Client: The site I'm looking at has an exposed phenylalanine beside a strip of leucines. The target is a phage head-tail connector protein from Bacillota, possibly just one domain, and the binder is a nanobody, numbered sequentially along its chain.

Target: MLSLDTVKEFLRIDHNEEDGYLSVLLLLAKELCENYLRISPLDDEKECIRQAQLLVISHFYERRDGTPVPSAVYRLLDAYRNEVF

Starting nanobody: QVKLEESGGGLVQAGGSLRLSCAASGRTSSLNMMGWFRQTPGKERELVAAILIKYGKLHYADSVKGRFTISRDNAKSTVYLQMNSLKPEDTAVYYCAAISLELNRTYWGPGTQVTVSS

Structure prediction before any mutation:
């Protein structure tokens, strides 16, 4: 399963001061992926699913001004869909 | 489309209180998170408080815990930030923010100035 420690390693965060916010973003990323794939629960052990969630978290953590979620997220989710289904 | 509008900023003495409001309009049923960021000149926006709407989960920056309270009016798509025991370090432009996963966007309000004098 995608862990908070993995998220922090990906974002290069070496403190615990934002653990609550990162947990919120992890829930949002899970929701996005589940809705797009129309599955629940996610196959969290699959690398493309893990990477898609990390990219969503990274996007919202940077607090971009109105920028859409990167298209790479959907390319990863599509790769999962094509492999499994 | 979602539009955010902040109100309630202003000038206050240290130790005082302010209450910020953020009204969301448009496709507000699509919102997954609402929250508050603040920014001082030359620095990145920092998260102050957030609410995950579907789950009701709350988050506060360590610097504001115990002093600030975020809340949401379920009927009005409005979030509030109650700011107590204000310090000069809280001086910033406060931005309301919202995330819609369905609309694939982060939305920002125009910001409201909060100035805390010593």
């Amino acid at each position: 399963m995608l862990s908070l420690d993995t998220v922090k390693e990906f974002l290069r965060i070496d403190h615990n001061e934002e653990d609550g916010y990162l947990s919120v973003l992890l829930l949002l990323a899970k929701e996005l992926c589940e809705n797009y794939l129309r599955i629940s629960p996610l196959d969290d052990e699959k690398e493309c699913i893990r990477q898609a969630q990390l990219l969503v978290i990274s996007h919202f953590y940077e607090r971009r001004d109105g920028t859409p979620v990167p298209s790479a997220v959907y390319r990863l989710l599509d790769a999962y869909r094509n492999e499994v289904f | 489309q979602v539009k955010l509008e902040e109100s309630g900023g202003g000038l206050v003495q240290a130790g005082g209180s302010l209450r910020l409001s953020c009204a969301a309009s448009g496709r507000t049923s699509s919102l997954n998170m609402m929250g508050w960021f603040r920014q001082t000149p030359g620095k990145e926006r920092e998260l102050v408080a957030a609410i995950l709407i579907k789950y009701g989960k709350l988050h506060y920056a360590d610097s504001v815990k115990g002093r600030f309270t975020i809340s949401r009016d379920n009927a009005k798509s409005t979030v509030y930030l109650q700011m107590n025991s204000l310090k000069p370090e809280d001086t910033a432009v406060y931005y309301c923010a919202a995330i819609s996963l369905e609309l694939n966007r982060t939305y920002w309000g125009p910001g409201t100035q909060v100035t805390v004098s010593s």

Consultant: That is the target's Phe60, near its helical Leu27, Leu28, Glu31 and Leu32. Every structure and binding outcome here is computed, not measured.

Client: If the binder's Leu101→Phe is made in CDR3, is predicted binding stronger or weaker?

Consultant: Neither; it is comparable, so the starting design remains the parent. Both side chains rest against the target's Leu28, Glu31, Leu32 and Phe60, and the larger ring finds no new partner. Elsewhere, the binder's Asn32 gains packing against the target's Glu31, while its Lys54 loses a salt bridge to that glutamate.

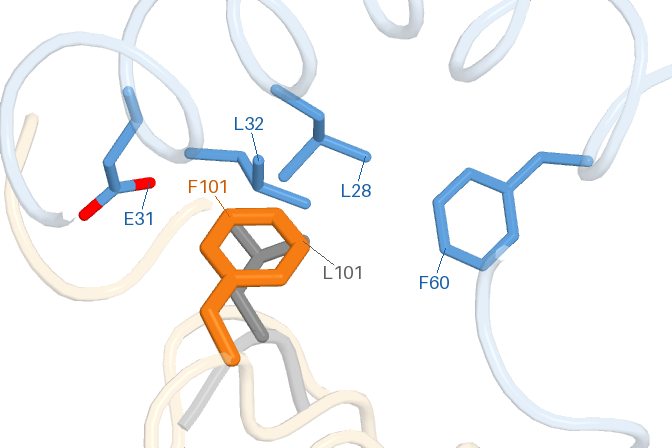
Leu101→Phe beside target Leu28, Glu31, Leu32 and Phe60, with the old side chain gray, the new one orange and target residues blue. Here and below, any dashes link polar atoms that lie close in one sampled model; a bond that most other predictions lack is treated as absent in the text.

Client: How should Tyr55→Leu, in CDR2, rank against the parent?

Consultant: Far above it in predicted binding, and it becomes the parent. Tyrosine only grazes the target's Leu27, whereas leucine packs against its Glu31. A smaller aliphatic group may settle more easily along the glutamate's hydrocarbon stem. The gain comes even though the binder's Lys54 loses its salt bridge and its Glu44 moves against the target's like-charged Glu18.

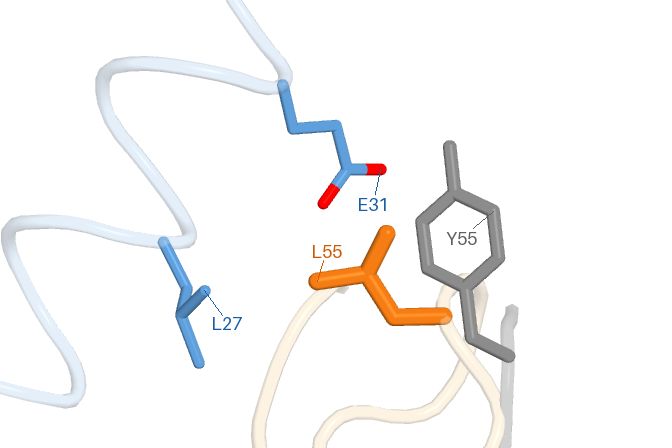
Tyr55→Leu near target Leu27 and Glu31, with the old binder laid onto the new pose.

Client: Does Ser100→Arg, in CDR3, make the association less stable?

Consultant: Yes, much less stable in the prediction. Serine brushes the target's Phe60, but arginine finds no lasting partner, although the binder's Lys54 gains packing against the target's Glu31. A long, charged side chain may disturb the loop between the binder's Ile99 and Leu101, which both meet the hydrophobic patch.

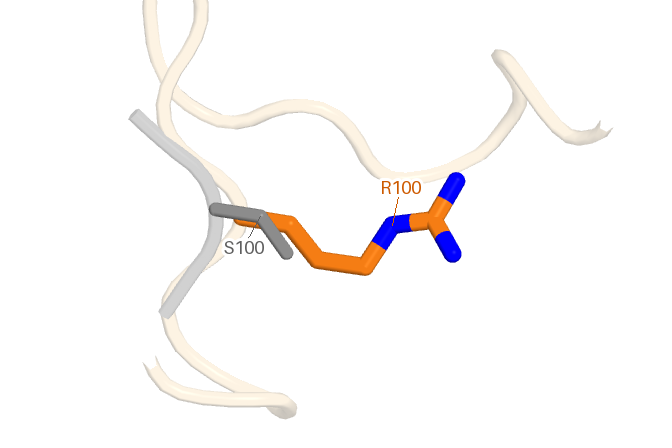
Ser100→Arg, with no target residue close enough to be drawn.

Client: Does Leu52→Ile, in CDR2, increase binding, decrease it or leave it unchanged?

Consultant: Predicted binding decreases. Isoleucine keeps leucine's contacts with the target's Leu27 and Leu28 and adds Val24. However, the binder's Leu55 comes away from the target's Glu31, and its Glu44 from Glu18. Branching next to the backbone may alter how CDR2 sits on the helix.

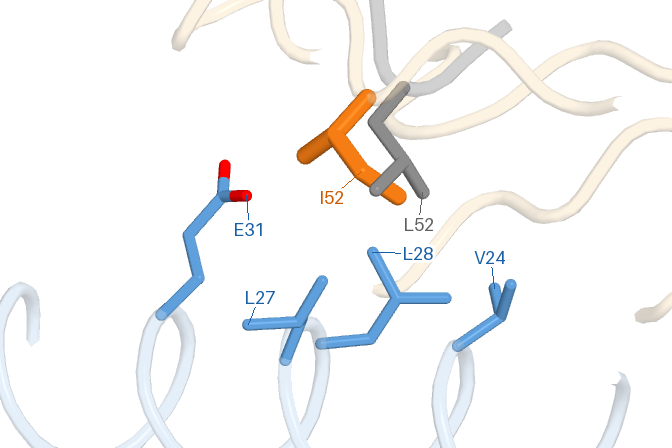
Leu52→Ile with target Val24, Leu27, Leu28 and Glu31.

Client: Would Ser100→His give a stronger or weaker binder?

Consultant: Weaker, by the prediction. Serine's light touch on the target's Phe60 goes, and histidine makes no consistent contact in return. As with arginine, the likely problem is bulk at a position suited to a small residue.

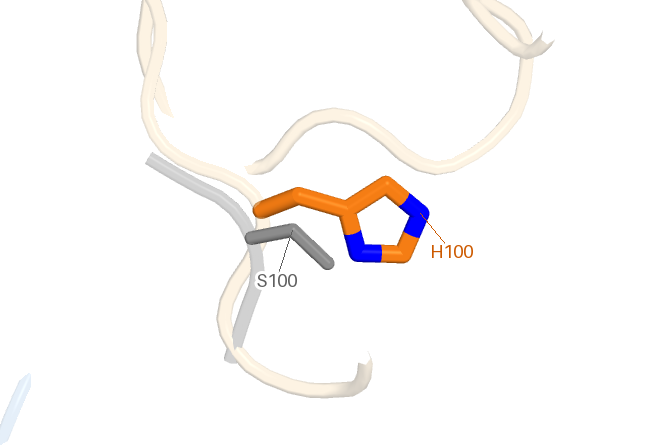
Ser100→His, with no target residue within drawing range.

Client: Where does Arg105→Ala, in CDR3, rank?

Consultant: Level with the parent in modelled binding, so arginine stays. It lies against the target's Asp65, while alanine only skims Phe60 and Gly66. Despite that acidic neighbour, the positive charge seems to contribute little overall.

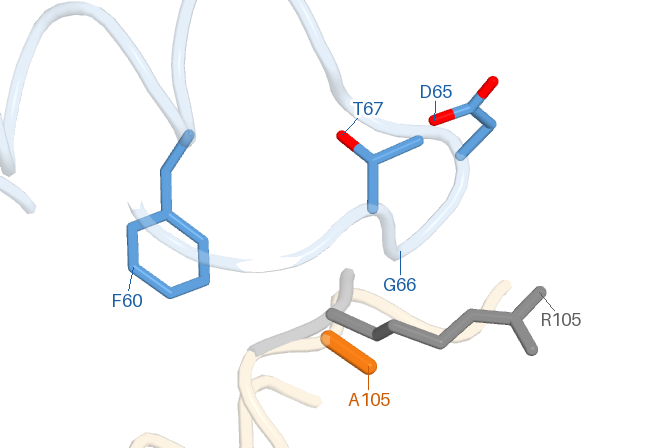
Arg105→Ala with target Phe60, Asp65, Gly66 and Thr67.

Client: Does Lys54→Ala, in CDR2, destabilize the complex?

Consultant: Yes, it is predicted to be less stable. Either residue makes only slight contact with the target's Glu31. The binder's Leu55 and Glu44 lose their packing on the target's Glu31 and Glu18, while its His59 gains contact with Gly20. Lysine may help position the loop, or attract the glutamate without a steady salt bridge.

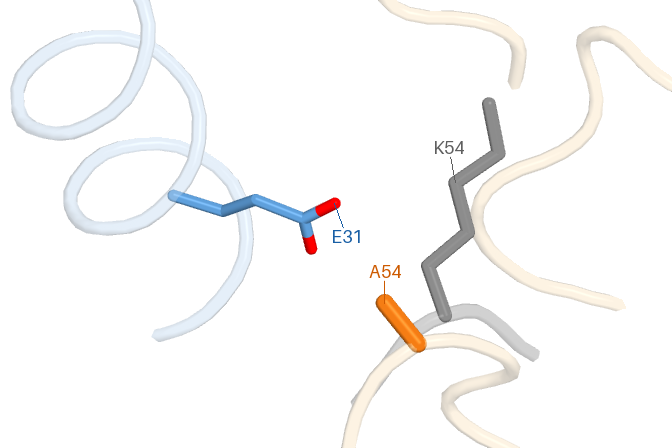
Lys54→Ala beside target Glu31.

Client: With Leu55 in the parent, how would you classify the effect of Leu101→Phe?

Consultant: As a decrease in computed binding. The target partners are still Leu28, Glu31, Leu32 and Phe60, so the contacts don't explain it. A mutation that is neutral in one parent can be costly in another.

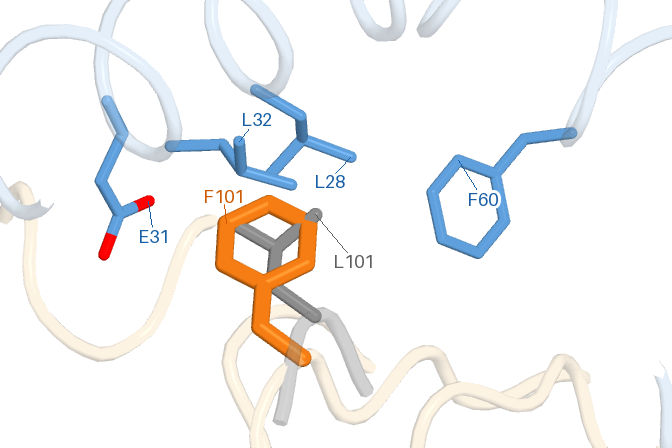
Leu101→Phe among target Leu28, Glu31, Leu32 and Phe60.

Client: If Asn104→Ala is made in CDR3, is the design stronger or weaker?

Consultant: Stronger in the prediction, and it is carried forward. Asparagine packs against the target's Pro68. Alanine keeps that contact, adds packing on the target's His59 and forms a backbone hydrogen bond with that histidine. Trimming the side chain probably lets the main chain approach more closely.

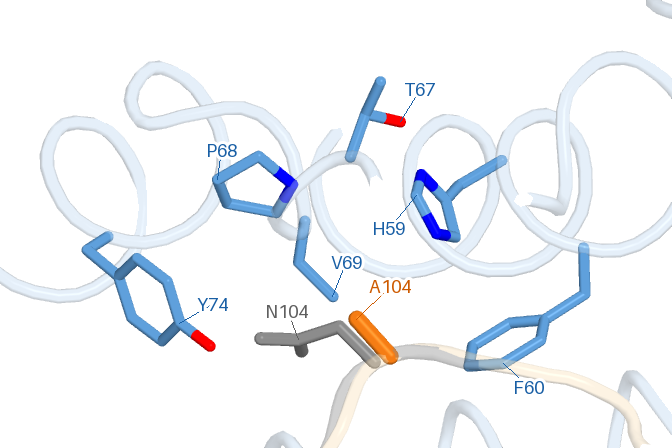
Asn104→Ala with target His59, Phe60, Thr67, Pro68, Val69 and Tyr74.

Client: How does Leu52→Phe rank against this parent?

Consultant: Far below it in predicted binding. The ring reaches the target's Val24 as well as leucine's partners, Leu27 and Leu28. But the binder's Leu47 loses the target's Tyr21 and its His59 loses Val24, while its Glu44 gains a backbone hydrogen bond with Glu17. The ring may prop neighbouring residues away from the helix.

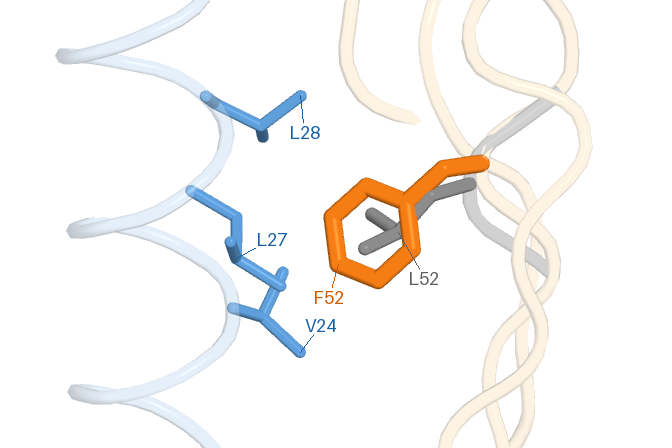
Leu52→Phe against target Val24, Leu27 and Leu28.

Client: Does Arg105→Ser make the association less stable?

Consultant: No, it is predicted to become more stable, and this design is the new parent. By now arginine merely brushes the target's Phe60, Arg64, Asp65 and Gly66. Serine packs against Asp65 and hydrogen-bonds to the backbone of Gly66. A short polar group seems well matched to this loop's exposed main chain.

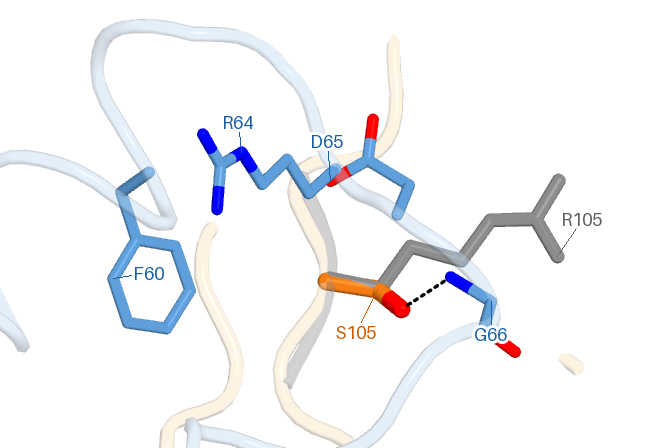
Arg105→Ser with target Phe60, Arg64, Asp65 and Gly66.

Client: On that parent, does Leu52→Ile raise binding, lower it or change nothing?

Consultant: It lowers predicted binding. Leucine covers the target's Leu27 and Leu28, but isoleucine holds only Leu28. The binder's Lys57 moves onto Leu27, while its Leu55 and His59 lose the target's Glu31 and Gly20. Isoleucine dislodges Leu55 in both parents, which suggests that shape matters here as well as hydrophobicity.

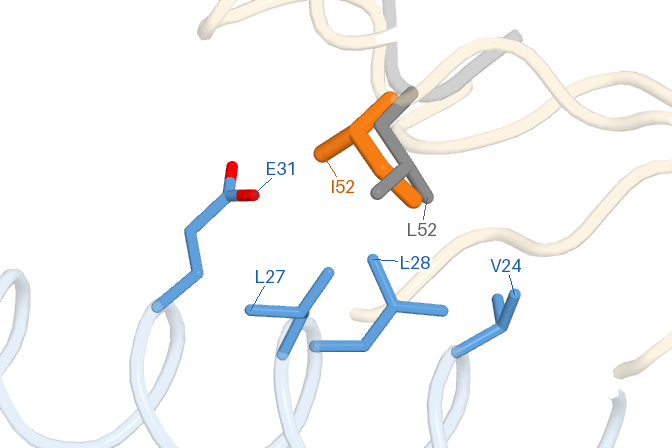
Leu52→Ile near target Val24, Leu27, Leu28 and Glu31.

Client: Would you call the Ser105→Gly design stronger or weaker?

Consultant: Weaker, as modelled. Serine's packing on the target's Asp65 and hydrogen bond to Gly66 give way to faint contact with Phe60 and Asp65. The binder's Ala104 also stops packing on the target's His59. Glycine has no hydroxyl to offer and may loosen this part of CDR3.

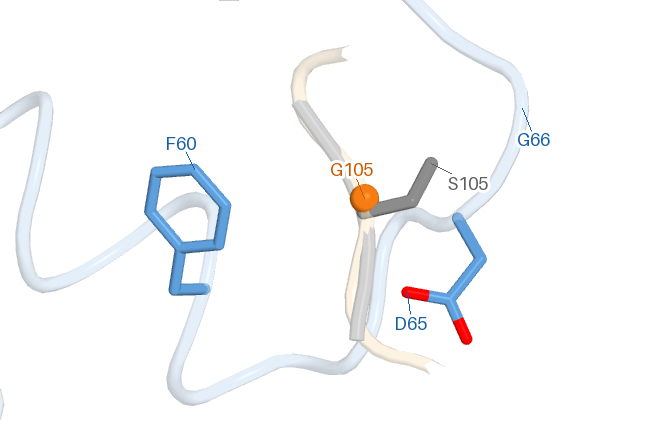
Ser105→Gly with target Phe60, Asp65 and Gly66.

Client: Where would you place Leu55→Phe relative to the parent?

Consultant: Below it in expected binding. Leucine now spans the target's Leu27 and Glu31, whereas phenylalanine keeps only Glu31. Taken with the original tyrosine, this suggests an aromatic ring fits the spot less well than a branched aliphatic chain.

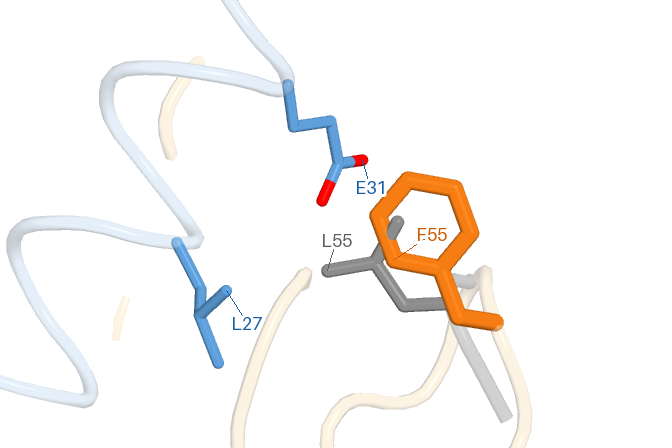
Leu55→Phe beside target Leu27 and Glu31.

Client: With Ser105 present, does Leu52→Phe make the complex less stable?

Consultant: Yes, predicted stability falls. The ring again adds the target's Val24 to Leu27 and Leu28, and the binder's Glu44 packs on Glu17 and forms a backbone hydrogen bond with it. Yet the binder's Leu47 leaves the target's Tyr21, and its His59 leaves Gly20 and Val24. Extra contact at one position apparently costs the fit around it.

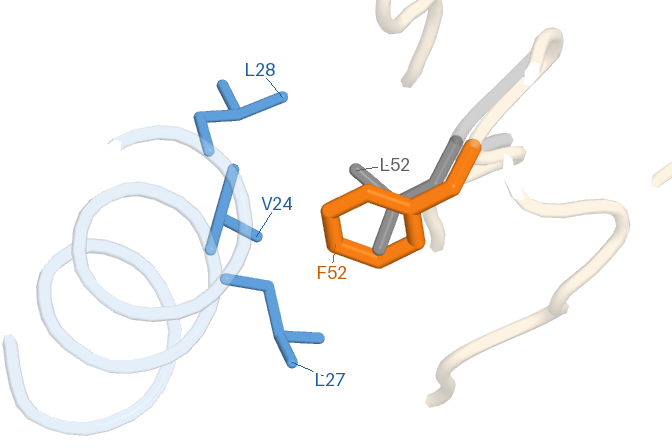
Leu52→Phe with target Val24, Leu27 and Leu28.

Client: Is binding increased, decreased or unchanged by Lys54→Leu?

Consultant: Greatly decreased, in the prediction. Lysine and leucine both just graze the target's Glu31, and the binder's His59 loses its contact with the target's Gly20. That hardly explains so large a drop. Since alanine also does worse, positive charge near the glutamate may matter.

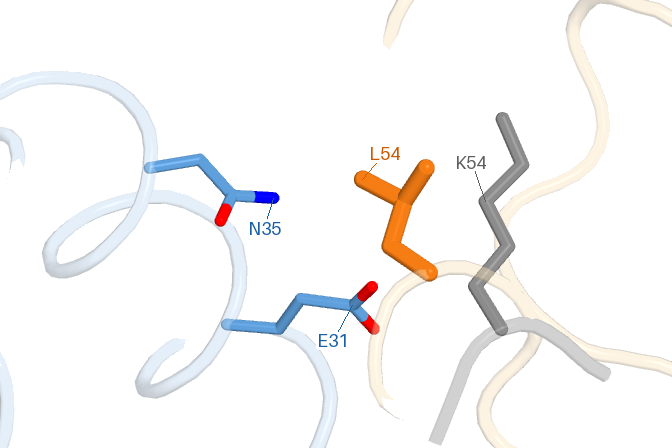
Lys54→Leu near target Glu31 and Asn35.

Client: Does Ser105→Val make a stronger or weaker binder?

Consultant: A weaker one, as computed. Valine only brushes the target's Phe60, giving up serine's packing on Asp65 and hydrogen bond to Gly66. Like glycine and alanine, it lacks the small polar tip that seems to suit this position.

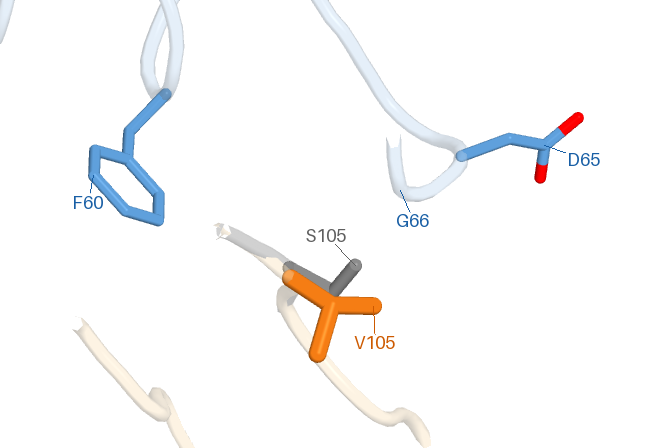
Ser105→Val with target Phe60, Asp65 and Gly66.

Client: Which design is best overall?

Consultant: The one carrying Tyr55→Leu/Asn104→Ala/Arg105→Ser. Its predicted binding is far better than the starting design's, and its interface is modelled with confidence.

Final nanobody: QVKLEESGGGLVQAGGSLRLSCAASGRTSSLNMMGWFRQTPGKERELVAAILIKLGKLHYADSVKGRFTISRDNAKSTVYLQMNSLKPEDTAVYYCAAISLELASTYWGPGTQVTVSS

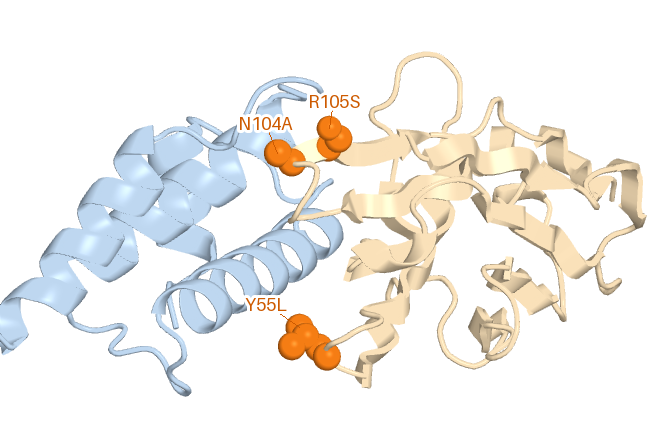
The whole final complex, with the target pale blue, the binder pale orange and the side chains that differ from the start as orange spheres.

Client: So what does this target want from a binder?

Consultant: The predictions favor aliphatic side chains on its helical patch. The binder's Leu52 covers the target's Leu27 and Leu28, its Leu55 spans Leu27 and Glu31, and its Leu101 meets Leu28, Glu31, Leu32 and Phe60. Against the target's loop, they favor small residues: alanine at binder position 104, beside the target's His59 and Pro68, and serine at 105, bonding to the Gly66 backbone. They also favor keeping the binder's Lys54 and Ser100, although both barely reach the target.

Other contacts are modelled but untested by mutation. The binder's Met33 and Ile99 pack on the target's Leu28, its Phe37 and Leu47 on Tyr21, and its His59 on Gly20 and Val24. Its Asn32 hydrogen-bonds to the target's Glu31, and its Thr106 makes a backbone hydrogen bond with Asp65. Like charges remain close, with the binder's Glu44 near the target's Glu18 and its Arg45 near Arg63.

In the binder, the predictions argue against aromatic rings at 52 and 55, isoleucine at 52, nonpolar replacements at 54, bulk at 100, and glycine or valine at 105. Phenylalanine at 101 is at best neutral.